# Supplementary Note: An Antibody Fv Against a Fungal PB1 Domain-Containing Protein

Target, a PB1 domain-containing protein from Physalacriaceae (possibly one domain of it): MSTDTDTTATSTSTTDAPKPKYIIAFKGVKRVFLQWPDVADYDALFITLNQHFPEIKPEYKDSYAIQTNDLDICGGIYVDIPRELWGNMGAQISRIRIMDKRESFFVVVLLGLKFYQILMNIEY

Starting antibody Fv, heavy chain (HC) then light chain (LC): VH: EVHLLESGGNLVQPGGSLRLSCAASGFTFSLYIMSWVRQAPGKGLEWVSGVGRNGDDKDYADAVKGRFTITRDNSKNTLYLQMNSLRAEDTAIYYCAKELIPSDDLYWDSWGQGTLVTVSS VL: DIQMTQSPSSLSASVGDRVTITCQASQDINKFLAWYQQKPGKAPELRIYDADKLQTGVPSRFSGSGSGTDFTFTISSLQPEDIATYYCQQAILLPLTFGPGTKVDIK

In silico complex, binder last:
Amino acid sequence: MSTDTDTTATSTSTTDAPKPKYIIAFKGVKRVFLQWPDVADYDALFITLNQHFPEIKPEYKDSYAIQTNDLDICGGIYVDIPRELWGNMGAQISRIRIMDKRESFFVVVLLGLKFYQILMNIEY
Amino acid sequence: EVHLLESGGNLVQPGGSLRLSCAASGFTFSLYIMSWVRQAPGKGLEWVSGVGRNGDDKDYADAVKGRFTITRDNSKNTLYLQMNSLRAEDTAIYYCAKELIPSDDLYWDSWGQGTLVTVSS
Amino acid sequence: DIQMTQSPSSLSASVGDRVTITCQASQDINKFLAWYQQKPGKAPELRIYDADKLQTGVPSRFSGSGSGTDFTFTISSLQPEDIATYYCQQAILLPLTFGPGTKVDIK
């Protein structure tokens, strides 16, 4: 028995604005549109990112965090998207920031030490 | 308090070169994307160039690509714009601008007062 | 490049009036839009970011709305210090682009 959902699903794909879903990915000042179907797999995401950001090597993908602020729960703050959640969360957002984890750690260390260094080394 | 001070604006002939500087204070310069935005006399705002936190990631408006180079020296808290092959349409006040927060969202919350570049024969 | 347009190019209103300025993008920019105020002889100042978020310290009479291609900036009760030119700016793609500006004067 064919259900209306299967035949109608083919038809209804045209009623929901069948444009490809895009995510804007950015690192620093550079931006690129990614088409969601092409990057729904986390490893495919990094292959595609390498094409647009040559410094992002797929073999070092664990050195990068994929972040978004595009959900209400984020409160405007960029938070990490865990690898295991990418397939689900990526479908729901339109923007991601790519962060080098070494830069993130270095920034946190520098901010935490900024005030301490002023107290200890005034000329610095 | 965030402070940005541009300098280096001058009168120059077409084809000439100029180097603008922006001295920054009151924030951790190396954490923020920086930008140059210009405004021709009596006209609107035009984004010129931006540079990422480490100085490696840069881009330019089409009108200045190949002629202008943005750089930053995080040890001196200074942003630069090297302007070569200047044209009359480059005449403008040039503003230095700081991103709102280190989110890479490219909104500019602090601006200097600008430095005037005049390109005239 | 994403072209930004603004309407009207200028307006005059009385103190206390509700003022509305619109901005249109040539393609969908989601909510990646800012509004800047530039008073005569001064550098621009950020008022609204992400289409509808008020910058810290900005009076509550200022507001923004919209998404996609159509955006609105509103001053609920115009004050004399609001005399300025207002610019929208998209932040979704490089090159960043500004609208041509809307000049607001007091009658």
């Amino acid at each position: 028995m064919s259900t209306d959902t299967d035949t109608t699903a083919t038809s209804t794909s045209t009623t929901d604005a069948p444009k490809p879903k895009y995510i804007i990915a950015f690192k620093g000042v550079k931006r690129v549109f990614l088409q969601w179907p092409d990057v729904a797999d986390y490893d495919a995401l990094f292959i595609t990112l390498n094409q647009h950001f040559p410094e992002i090597k797929p073999e070092y993908k664990d050195s990068y965090a994929i972040q978004t602020n595009d959900l209400d729960i984020c409160g405007g703050i960029y938070v990490d998207i865990p690898r295991e959640l990418w397939g689900n969360m990526g479908a729901q957002i339109s923007r991601i920031r790519i962060m080098d984890k070494r830069e993130s750690f270095f920034v946190v260390v520098l901010l935490g030490l900024k005030f301490y260094q002023i107290l200890m080394n005034i000329e610095y | 308090e965030v402070h940005l001070l541009e300098s280096g604006g001058n009168l120059v002939q077409p084809g000439g070169s100029l180097r603008l500087s922006c001295a920054a204070s009151g924030f951790t310069f190396s954490l923020y994307i920086m930008s140059w935005v210009r405004q021709a006399p009596g006209k609107g705002l035009e984004w010129v160039s931006g540079v990422g936190r480490n100085g490696d990631d840069k881009d330019y408006a089409d009108a200045v690509k190949g002629r202008f180079t943005i750089t930053r020296d995080n040890s001196k808290n200074t942003l630069y714009l090297q302007m070569n092959s200047l044209r009359a349409e480059d005449t403008a006040i040039y503003y230095c601008a700081k991103e709102l927060i280190p989110s890479d969202d490219l909104y500019w919350d602090s601006w200097g007062q600008g430095t005037l570049v005049t390109v005239s024969s | 490049d994403i072209q930004m347009t603004q309407s009207p190019s200028s307006l005059s209103a009385s103190v206390g009036d509700r003022v509305t300025i619109t901005c249109q993008a040539s393609q969908d920019i989601n909510k990646f839009l800012a509004w800047y105020q530039q008073k005569p002889g001064k550098a621009p100042e950020l008022r609204i970011y992400d289409a509808d978020k008020l910058q810290t310290g900005v009076p509550s009479r200022f507001s923004g709305s919209g998404s996609g291609t159509d955006f609105t900036f509103t001053i609920s009760s115009l004050q004399p210090e609001d005399i300025a030119t207002y610019y929208c700016q998209q932040a979704i793609l490089l090159p960043l682009t500004f609208g041509p500006g809307t000049k607001v004067d007091i009658k």

PB1 domains are small modules best known for mediating protein–protein interactions. The structures in this note were modelled, and each variant was judged by computed predictions about its interface, not by measured affinity; whether any of these designs really binds is unknown. Residues were numbered sequentially along each chain.

## The site and the starting contacts

The modelled site combined nonpolar strand residues of the target (Ile24, Phe26, Phe33), a basic group (Arg31, Arg95, Arg97) and a loop at Gly28 and Val29. In the starting design, HC Asp57 hydrogen-bonded through its side chain to the backbone of Val29, and HC Ile33 lay against Gly28 and Val29. HC Asp104 reached Phe26, Gly28 and Arg97, while HC Asp105 and LC Asp50 formed salt bridges with Arg95. LC Phe32, Ile92, Leu93 and Leu94 supplied most of the light chain's nonpolar surface. HC Arg53 sat near Arg97, a pairing of like charges.

Each variant below was compared with the baseline, meaning the best design so far.

## CDR-H2 and the Gly28–Val29 loop

The first variant carried HC Gly52Phe + Asp57Ile. It was predicted to impair binding, and the baseline stayed as it was. Gly52 had only grazed the target's Val29, whereas Asp57 had bonded to that residue's backbone. The model gave no dependable placement for the new side chains. Isoleucine cannot hydrogen-bond through its side chain, which may have contributed, but the two edits were not separated.

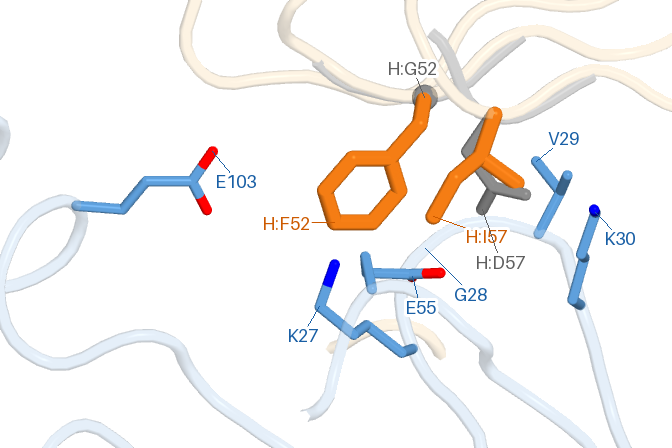
Close-up of HC Gly52Phe + Asp57Ile near target residues Gly28, Val29 and Glu55, with the old side chains in gray, the new ones in orange and the target in blue. Here and below, any dashes link polar atoms that lie close in one sampled model; a bond that most other predictions lack is treated as absent in the text.

The next variant was HC Asp57Phe + Asp104Ser. Predicted affinity decreased, and the edits were set aside. Besides the Asp57 bond, the baseline had Asp104 against Phe26, Gly28 and Arg97, with a side-chain hydrogen bond to the Gly28 backbone and a backbone hydrogen bond to Arg31. The variant's pose was too uncertain to show what replaced them. Phenylalanine, like isoleucine, offers no side-chain hydrogen bond at position 57, a possible part of the loss; the share due to Ser104 was unclear.

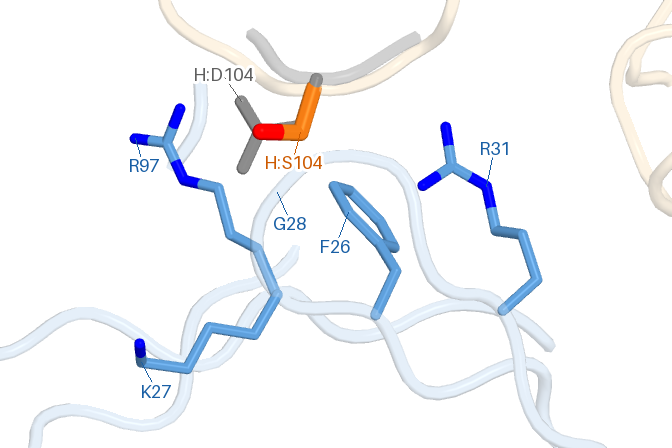
Close-up of HC Asp104Ser near target residues Phe26, Gly28, Arg31 and Arg97.

HC Gly50Trp was then tested alone. By the model, this variant was less likely to bind than the baseline, which was retained. Gly50 had made only light contact with the target's Val29, and the position of Trp50 could not be trusted. Because the edit stood alone, the predicted loss belonged to it; a large indole in place of a residue with no side chain was probably hard to accommodate.

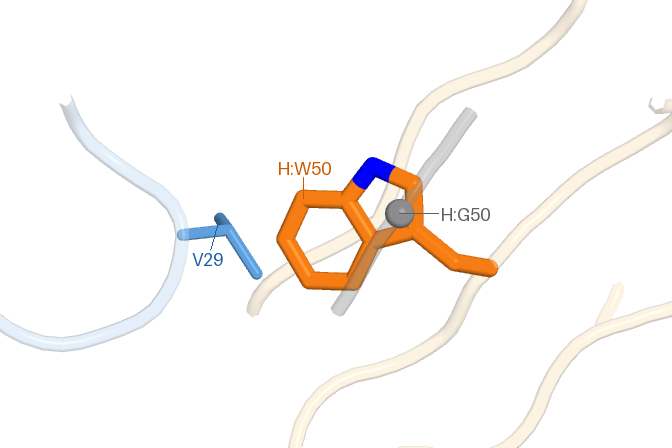
Close-up of HC Gly50Trp near target residue Val29.

## CDR-H3 and CDR-L3 over the strands

HC Asp104Trp + LC Leu93Trp placed a tryptophan in each chain. The variant was expected to hurt binding and was not carried forward. Asp104 had held its contacts with Phe26, Gly28, Arg31 and Arg97, and LC Leu93 had rested on Phe33. No reliable new arrangement emerged. Bulk is a plausible reason, since both edits put a large aromatic ring where a smaller side chain had fitted, though either could have been responsible.

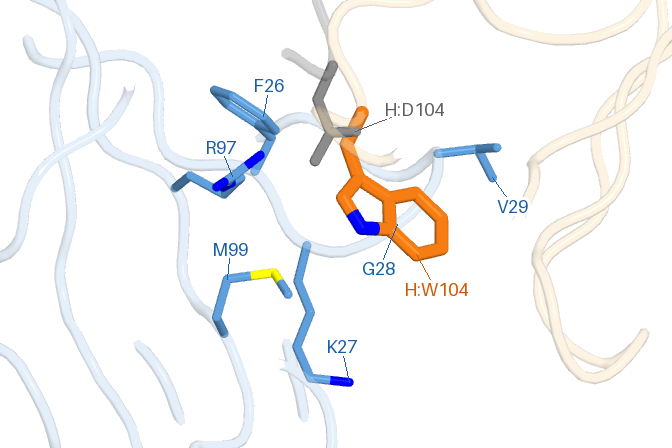
Close-up of HC Asp104Trp near target residues Phe26, Gly28, Val29 and Arg97.

LC Ala91Ser was a small edit in CDR-L3. It left predicted binding essentially unchanged, so the baseline was kept. Ala91 had just brushed the target's Arg31; Ser91 made a hydrogen bond to it through its backbone, not its new hydroxyl. Elsewhere, HC Leu31 came to rest on Leu110, and the backbone of HC Asp105 bonded to Arg31. The contacts did not explain why these additions brought no predicted gain.

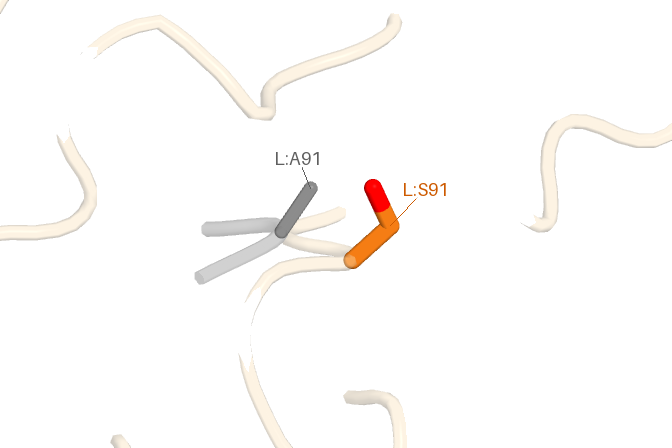
Close-up of LC Ala91Ser, with no target residue close enough to be drawn.

HC Ser103Asp changed one residue of CDR-H3. The variant was more likely to bind, by the model, and became the new baseline. Ser103 had lain against the target's Tyr78; after a shift in pose, the backbone of Asp103 bonded to Arg97, and Asp104 took up contact with Tyr78. HC Arg53 was no longer crowded by Arg97, although the Pro102 backbone bond to Arg97 and the Asp104 contact with Phe26 were lost. An added negative charge probably suited this arginine-rich surface.

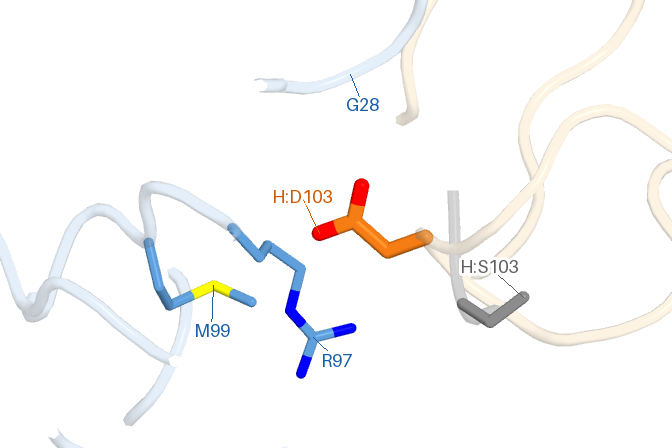
Close-up of HC Ser103Asp near target residues Gly28, Arg97 and Met99.

## CDR-H2 between the loop and the acidic residues

HC Asp57Thr + Asp103Met came next. A large loss was predicted, and neither edit was kept. In the baseline, Asp57 touched Gly28 and bonded to the Val29 backbone, but also sat near the target's Glu55, a like charge. Asp103 held Arg97 through its backbone. The variant had no trustworthy pose. Methionine removed a negative charge near Arg97, which may have mattered; the effect of Thr57 could not be told apart.

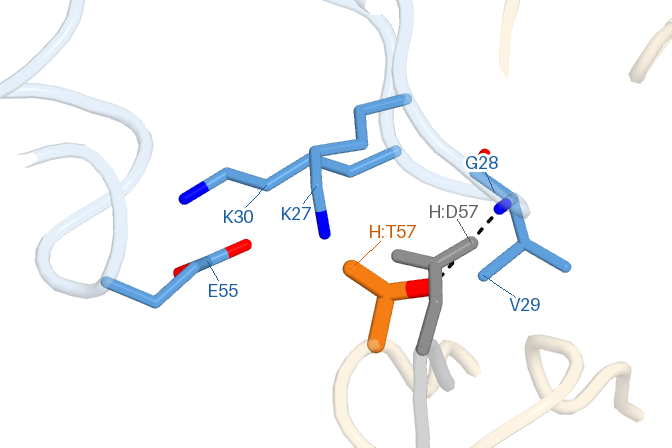
Close-up of HC Asp57Thr near target residues Lys27, Gly28, Val29 and Glu55.

HC Arg53Lys + Asp57Trp altered two CDR-H2 positions. Predicted affinity decreased sharply, and the baseline was unchanged. Arg53 had formed a salt bridge with the target's Glu103, while Asp57 had kept its contacts with Gly28 and Val29. The new contacts could not be resolved. Lysine preserves the positive charge, so the bulk of tryptophan beside the Gly28 loop is the likelier problem, but that remains an inference from a paired test.

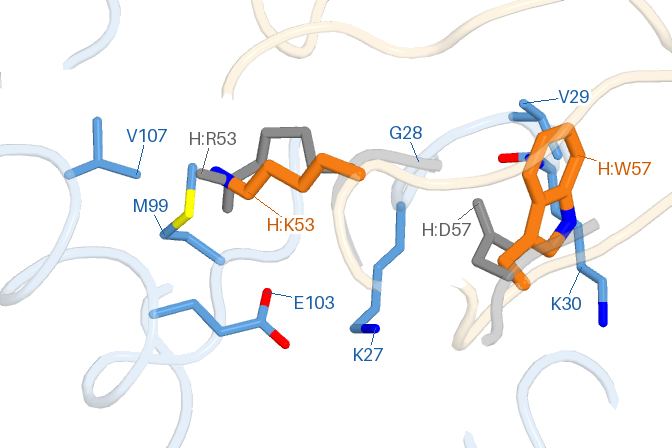
Close-up of HC Arg53Lys + Asp57Trp near target residues Gly28, Val29, Met99 and Glu103.

HC Leu31Ile + Asp57Ser followed. Binding was predicted to improve, and both edits entered the baseline. Leu31 had touched Val107 and Leu110, whereas Ile31 held no lasting contact. Ser57 stayed against Gly28, and its side chain hydrogen-bonded to the backbones of Lys27 and Val29. Serine may have helped by keeping a hydrogen-bonding group while removing the negative charge near Glu55, though the pair was never split.

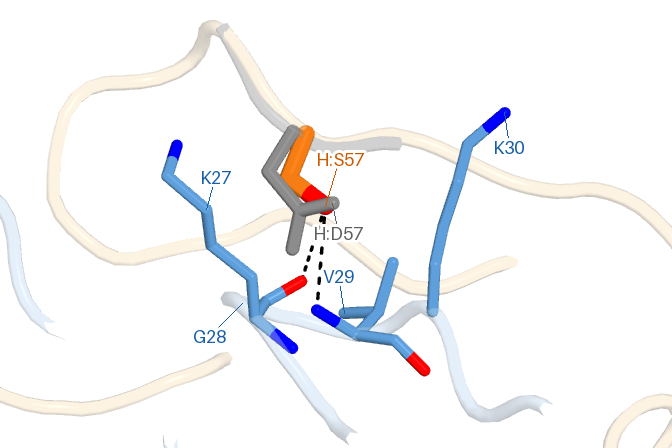
Close-up of HC Asp57Ser near target residues Lys27, Gly28, Val29 and Lys30.

## CDR-L1 at Arg95 and the neighboring heavy-chain loops

LC Phe32Met was tested alone. The model saw no clear change, and the edit was not carried forward at this point. Both side chains lay against the target's Arg95. HC Asp104 gained a salt bridge with Arg97, but HC Asp105 lost its own with Arg95, and LC Ile92 and Leu93 gave up contacts with Phe33 and Arg31. These opposing changes may have roughly balanced.

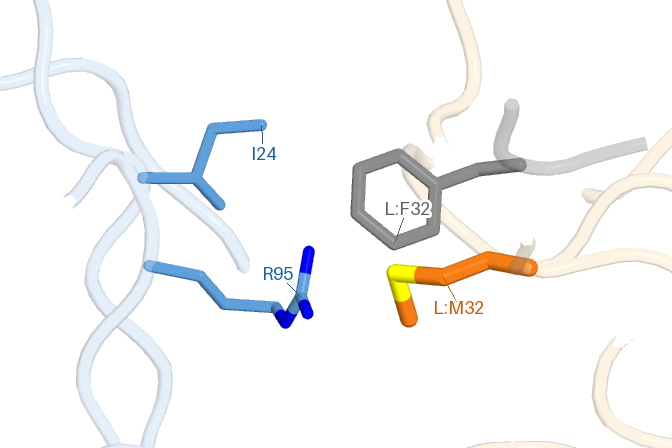
Close-up of LC Phe32Met near target residues Ile24 and Arg95.

HC Ile31Tyr + HC Asp104Phe + LC Asn30Asp spanned three loops. The variant was much less likely to bind, by the model, and was dropped. Ile31 had made no steady contact and LC Asn30 only a faint one with Ser94, but HC Asp104 had bonded to Arg31 through its backbone and rested on Tyr78. The predicted placement was unreliable. The larger ring at position 104 may have fitted poorly, though no single edit could be blamed.

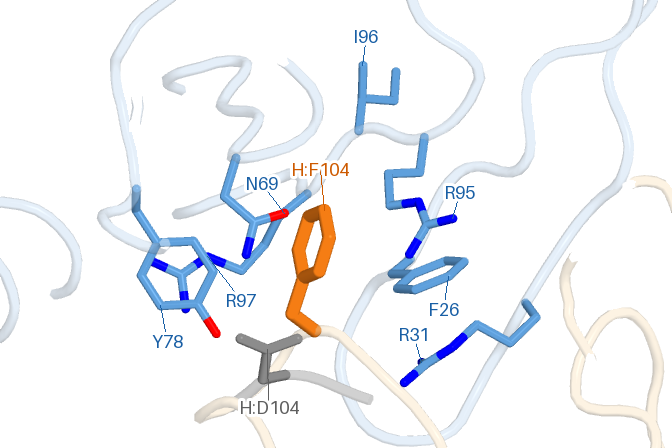
Close-up of HC Asp104Phe near target residues Phe26, Arg31, Tyr78 and Arg97.

HC Ile31Thr + Arg53Ile was another paired edit. It brought a predicted loss, leaving the baseline in place. Neither Ile31 nor Thr31 settled on the target. Arg53 had lightly touched Met99 and Glu103, and Ile53 held neither. Losing a positive charge near Glu103 offers a reasonable explanation, but the contribution of Thr31 was not isolated.

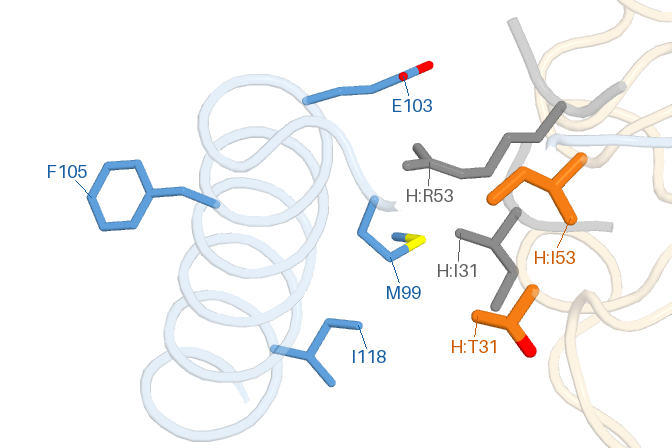
Close-up of HC Ile31Thr + Arg53Ile near target residues Met99, Glu103 and Phe105.

## Both chains around Val29, Arg95 and Phe33

HC Gly50Ile + HC Ile101Gly + LC Phe32Met combined edits in both chains. Predicted affinity increased, and all three were carried forward. Ile50 now lay against the target's Val29, which Gly50 had barely reached; residue 101 made no steady contact before or after, and Met32 stayed on Arg95. The pose shifted: HC Ile31 reached Val107 and Leu111, and Asp104 regained Phe26, while Ser57 lost its backbone bonds and HC Asn54 its bond to Glu103. A nonpolar side chain of moderate size probably suited Val29, but the gain belonged to the set.

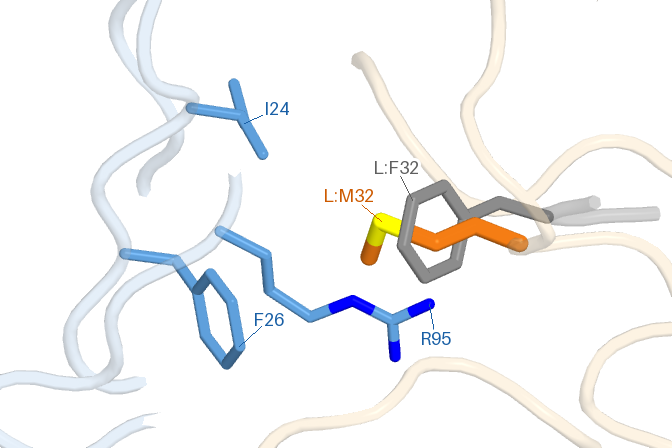
Close-up of LC Phe32Met near target residues Ile24, Phe26 and Arg95.

LC Ile92Met was a single edit in CDR-L3. Predicted binding held level, and isoleucine was retained. Both residues rested on the target's Ile24 and Phe33. Their shared nonpolar character likely explains the similar result.

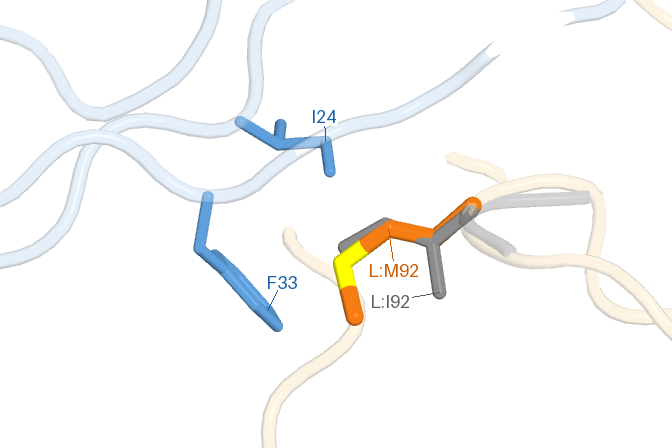
Close-up of LC Ile92Met near target residues Ile24 and Phe33.

HC Asp104Ser + LC Leu93Thr was the next variant. It was expected to help binding, and the baseline took up both edits. Ser104 gave up the contacts with Phe26 and Gly28 but kept the backbone hydrogen bond to Arg31, and LC Thr93 stayed on Phe33. With a shift in pose, HC Asp105 gained a hydrogen bond to Asn69 and a salt bridge with Arg95, and LC Leu94 reached Val29. HC Ile31 lost Val107, and LC Asn30 lost Arg95. The new charge pairing at Arg95 may have outweighed these losses; the edits' separate effects were not known.

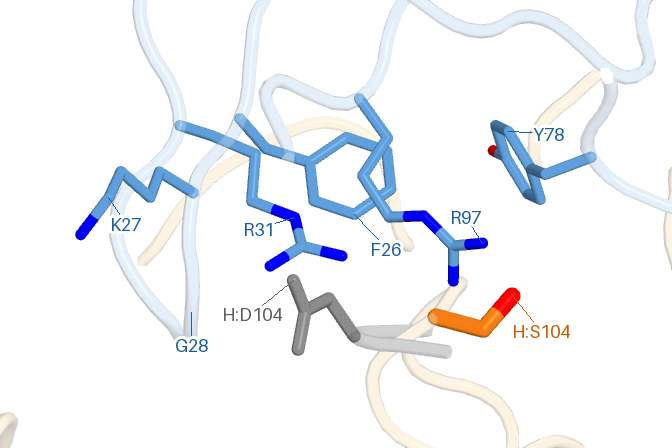
Close-up of HC Asp104Ser near target residues Phe26, Gly28, Arg31 and Arg97.

HC Ile50Thr + Val51Tyr returned to CDR-H2. The variant was predicted to impair binding, and the baseline was left alone. Thr50 still packed against the target's Val29, residue 51 grazed it in both forms, and Ser57 even recovered its bond to the Val29 backbone. The listed contacts therefore did not account for the loss, although threonine is less nonpolar than isoleucine beside Val29.

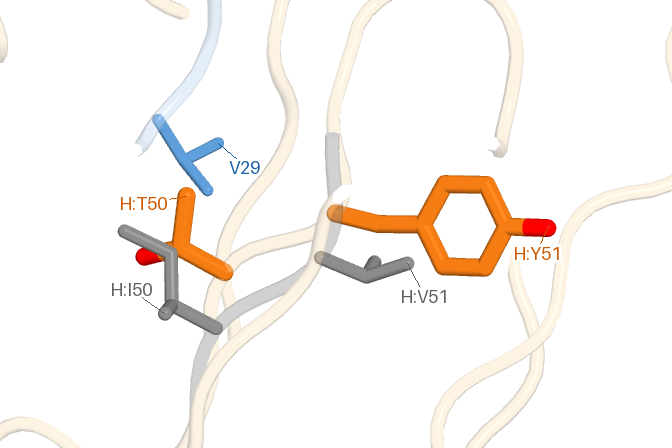
Close-up of HC Ile50Thr + Val51Tyr near target residue Val29.

## The final interface and what the target favors

The overall best design was the variant that added HC Asp104Ser + LC Leu93Thr, with a large predicted gain over the start: VH: EVHLLESGGNLVQPGGSLRLSCAASGFTFSIYIMSWVRQAPGKGLEWVSIVGRNGDSKDYADAVKGRFTITRDNSKNTLYLQMNSLRAEDTAIYYCAKELGPDSDLYWDSWGQGTLVTVSS VL: DIQMTQSPSSLSASVGDRVTITCQASQDINKMLAWYQQKPGKAPELRIYDADKLQTGVPSRFSGSGSGTDFTFTISSLQPEDIATYYCQQAITLPLTFGPGTKVDIK

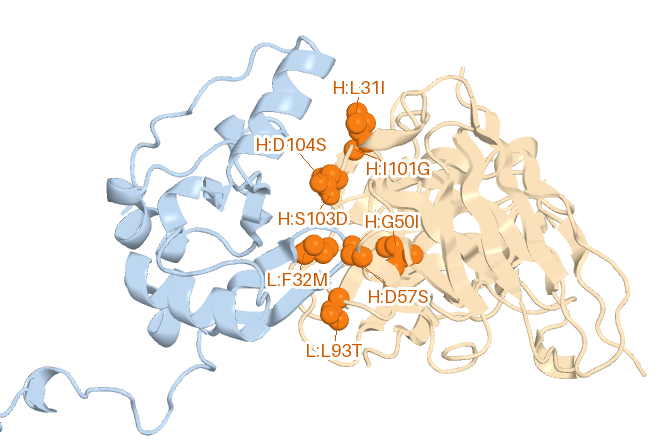
The whole final complex, with the target in pale blue, the binder in pale orange and the side chains that differ from the start as orange spheres.

For this target, the predictions favored acidic residues facing the arginines. HC Asp105 and LC Asp50 both paired with Arg95 in the final model, though neither was ever edited. At HC 103, aspartate brought a predicted gain on its own, the clearest single-edit lesson here. An arginine at HC 53 could pair with Glu103; both replacements came with losses, but always alongside another edit.

Near Val29, the predictions favored a moderate nonpolar side chain at HC 50. Isoleucine appeared in a favored set, and tryptophan alone was predicted to hurt. At HC 57, serine was the favored choice, though its bonds to the loop's backbone were absent from the final model. Threonine, also a small hydroxyl residue, fared badly beside Asp103Met, so a hydroxyl there was no guarantee.

HC 104 depended on context: serine accompanied a loss in one background and a gain in another, while both aromatic replacements came in variants predicted to be worse. On the light chain, nonpolar residues at 32 and 92 suited Arg95 and the Ile24–Phe33 surface, with little predicted difference between the versions tested alone. Threonine at LC 93 was tolerated within its pair.

The predictions advise against large aromatic side chains at HC 50, 57 and 104, and against giving up negative charge near the arginines without a replacement. Where edits arrived together, these remain leads to be tested one at a time.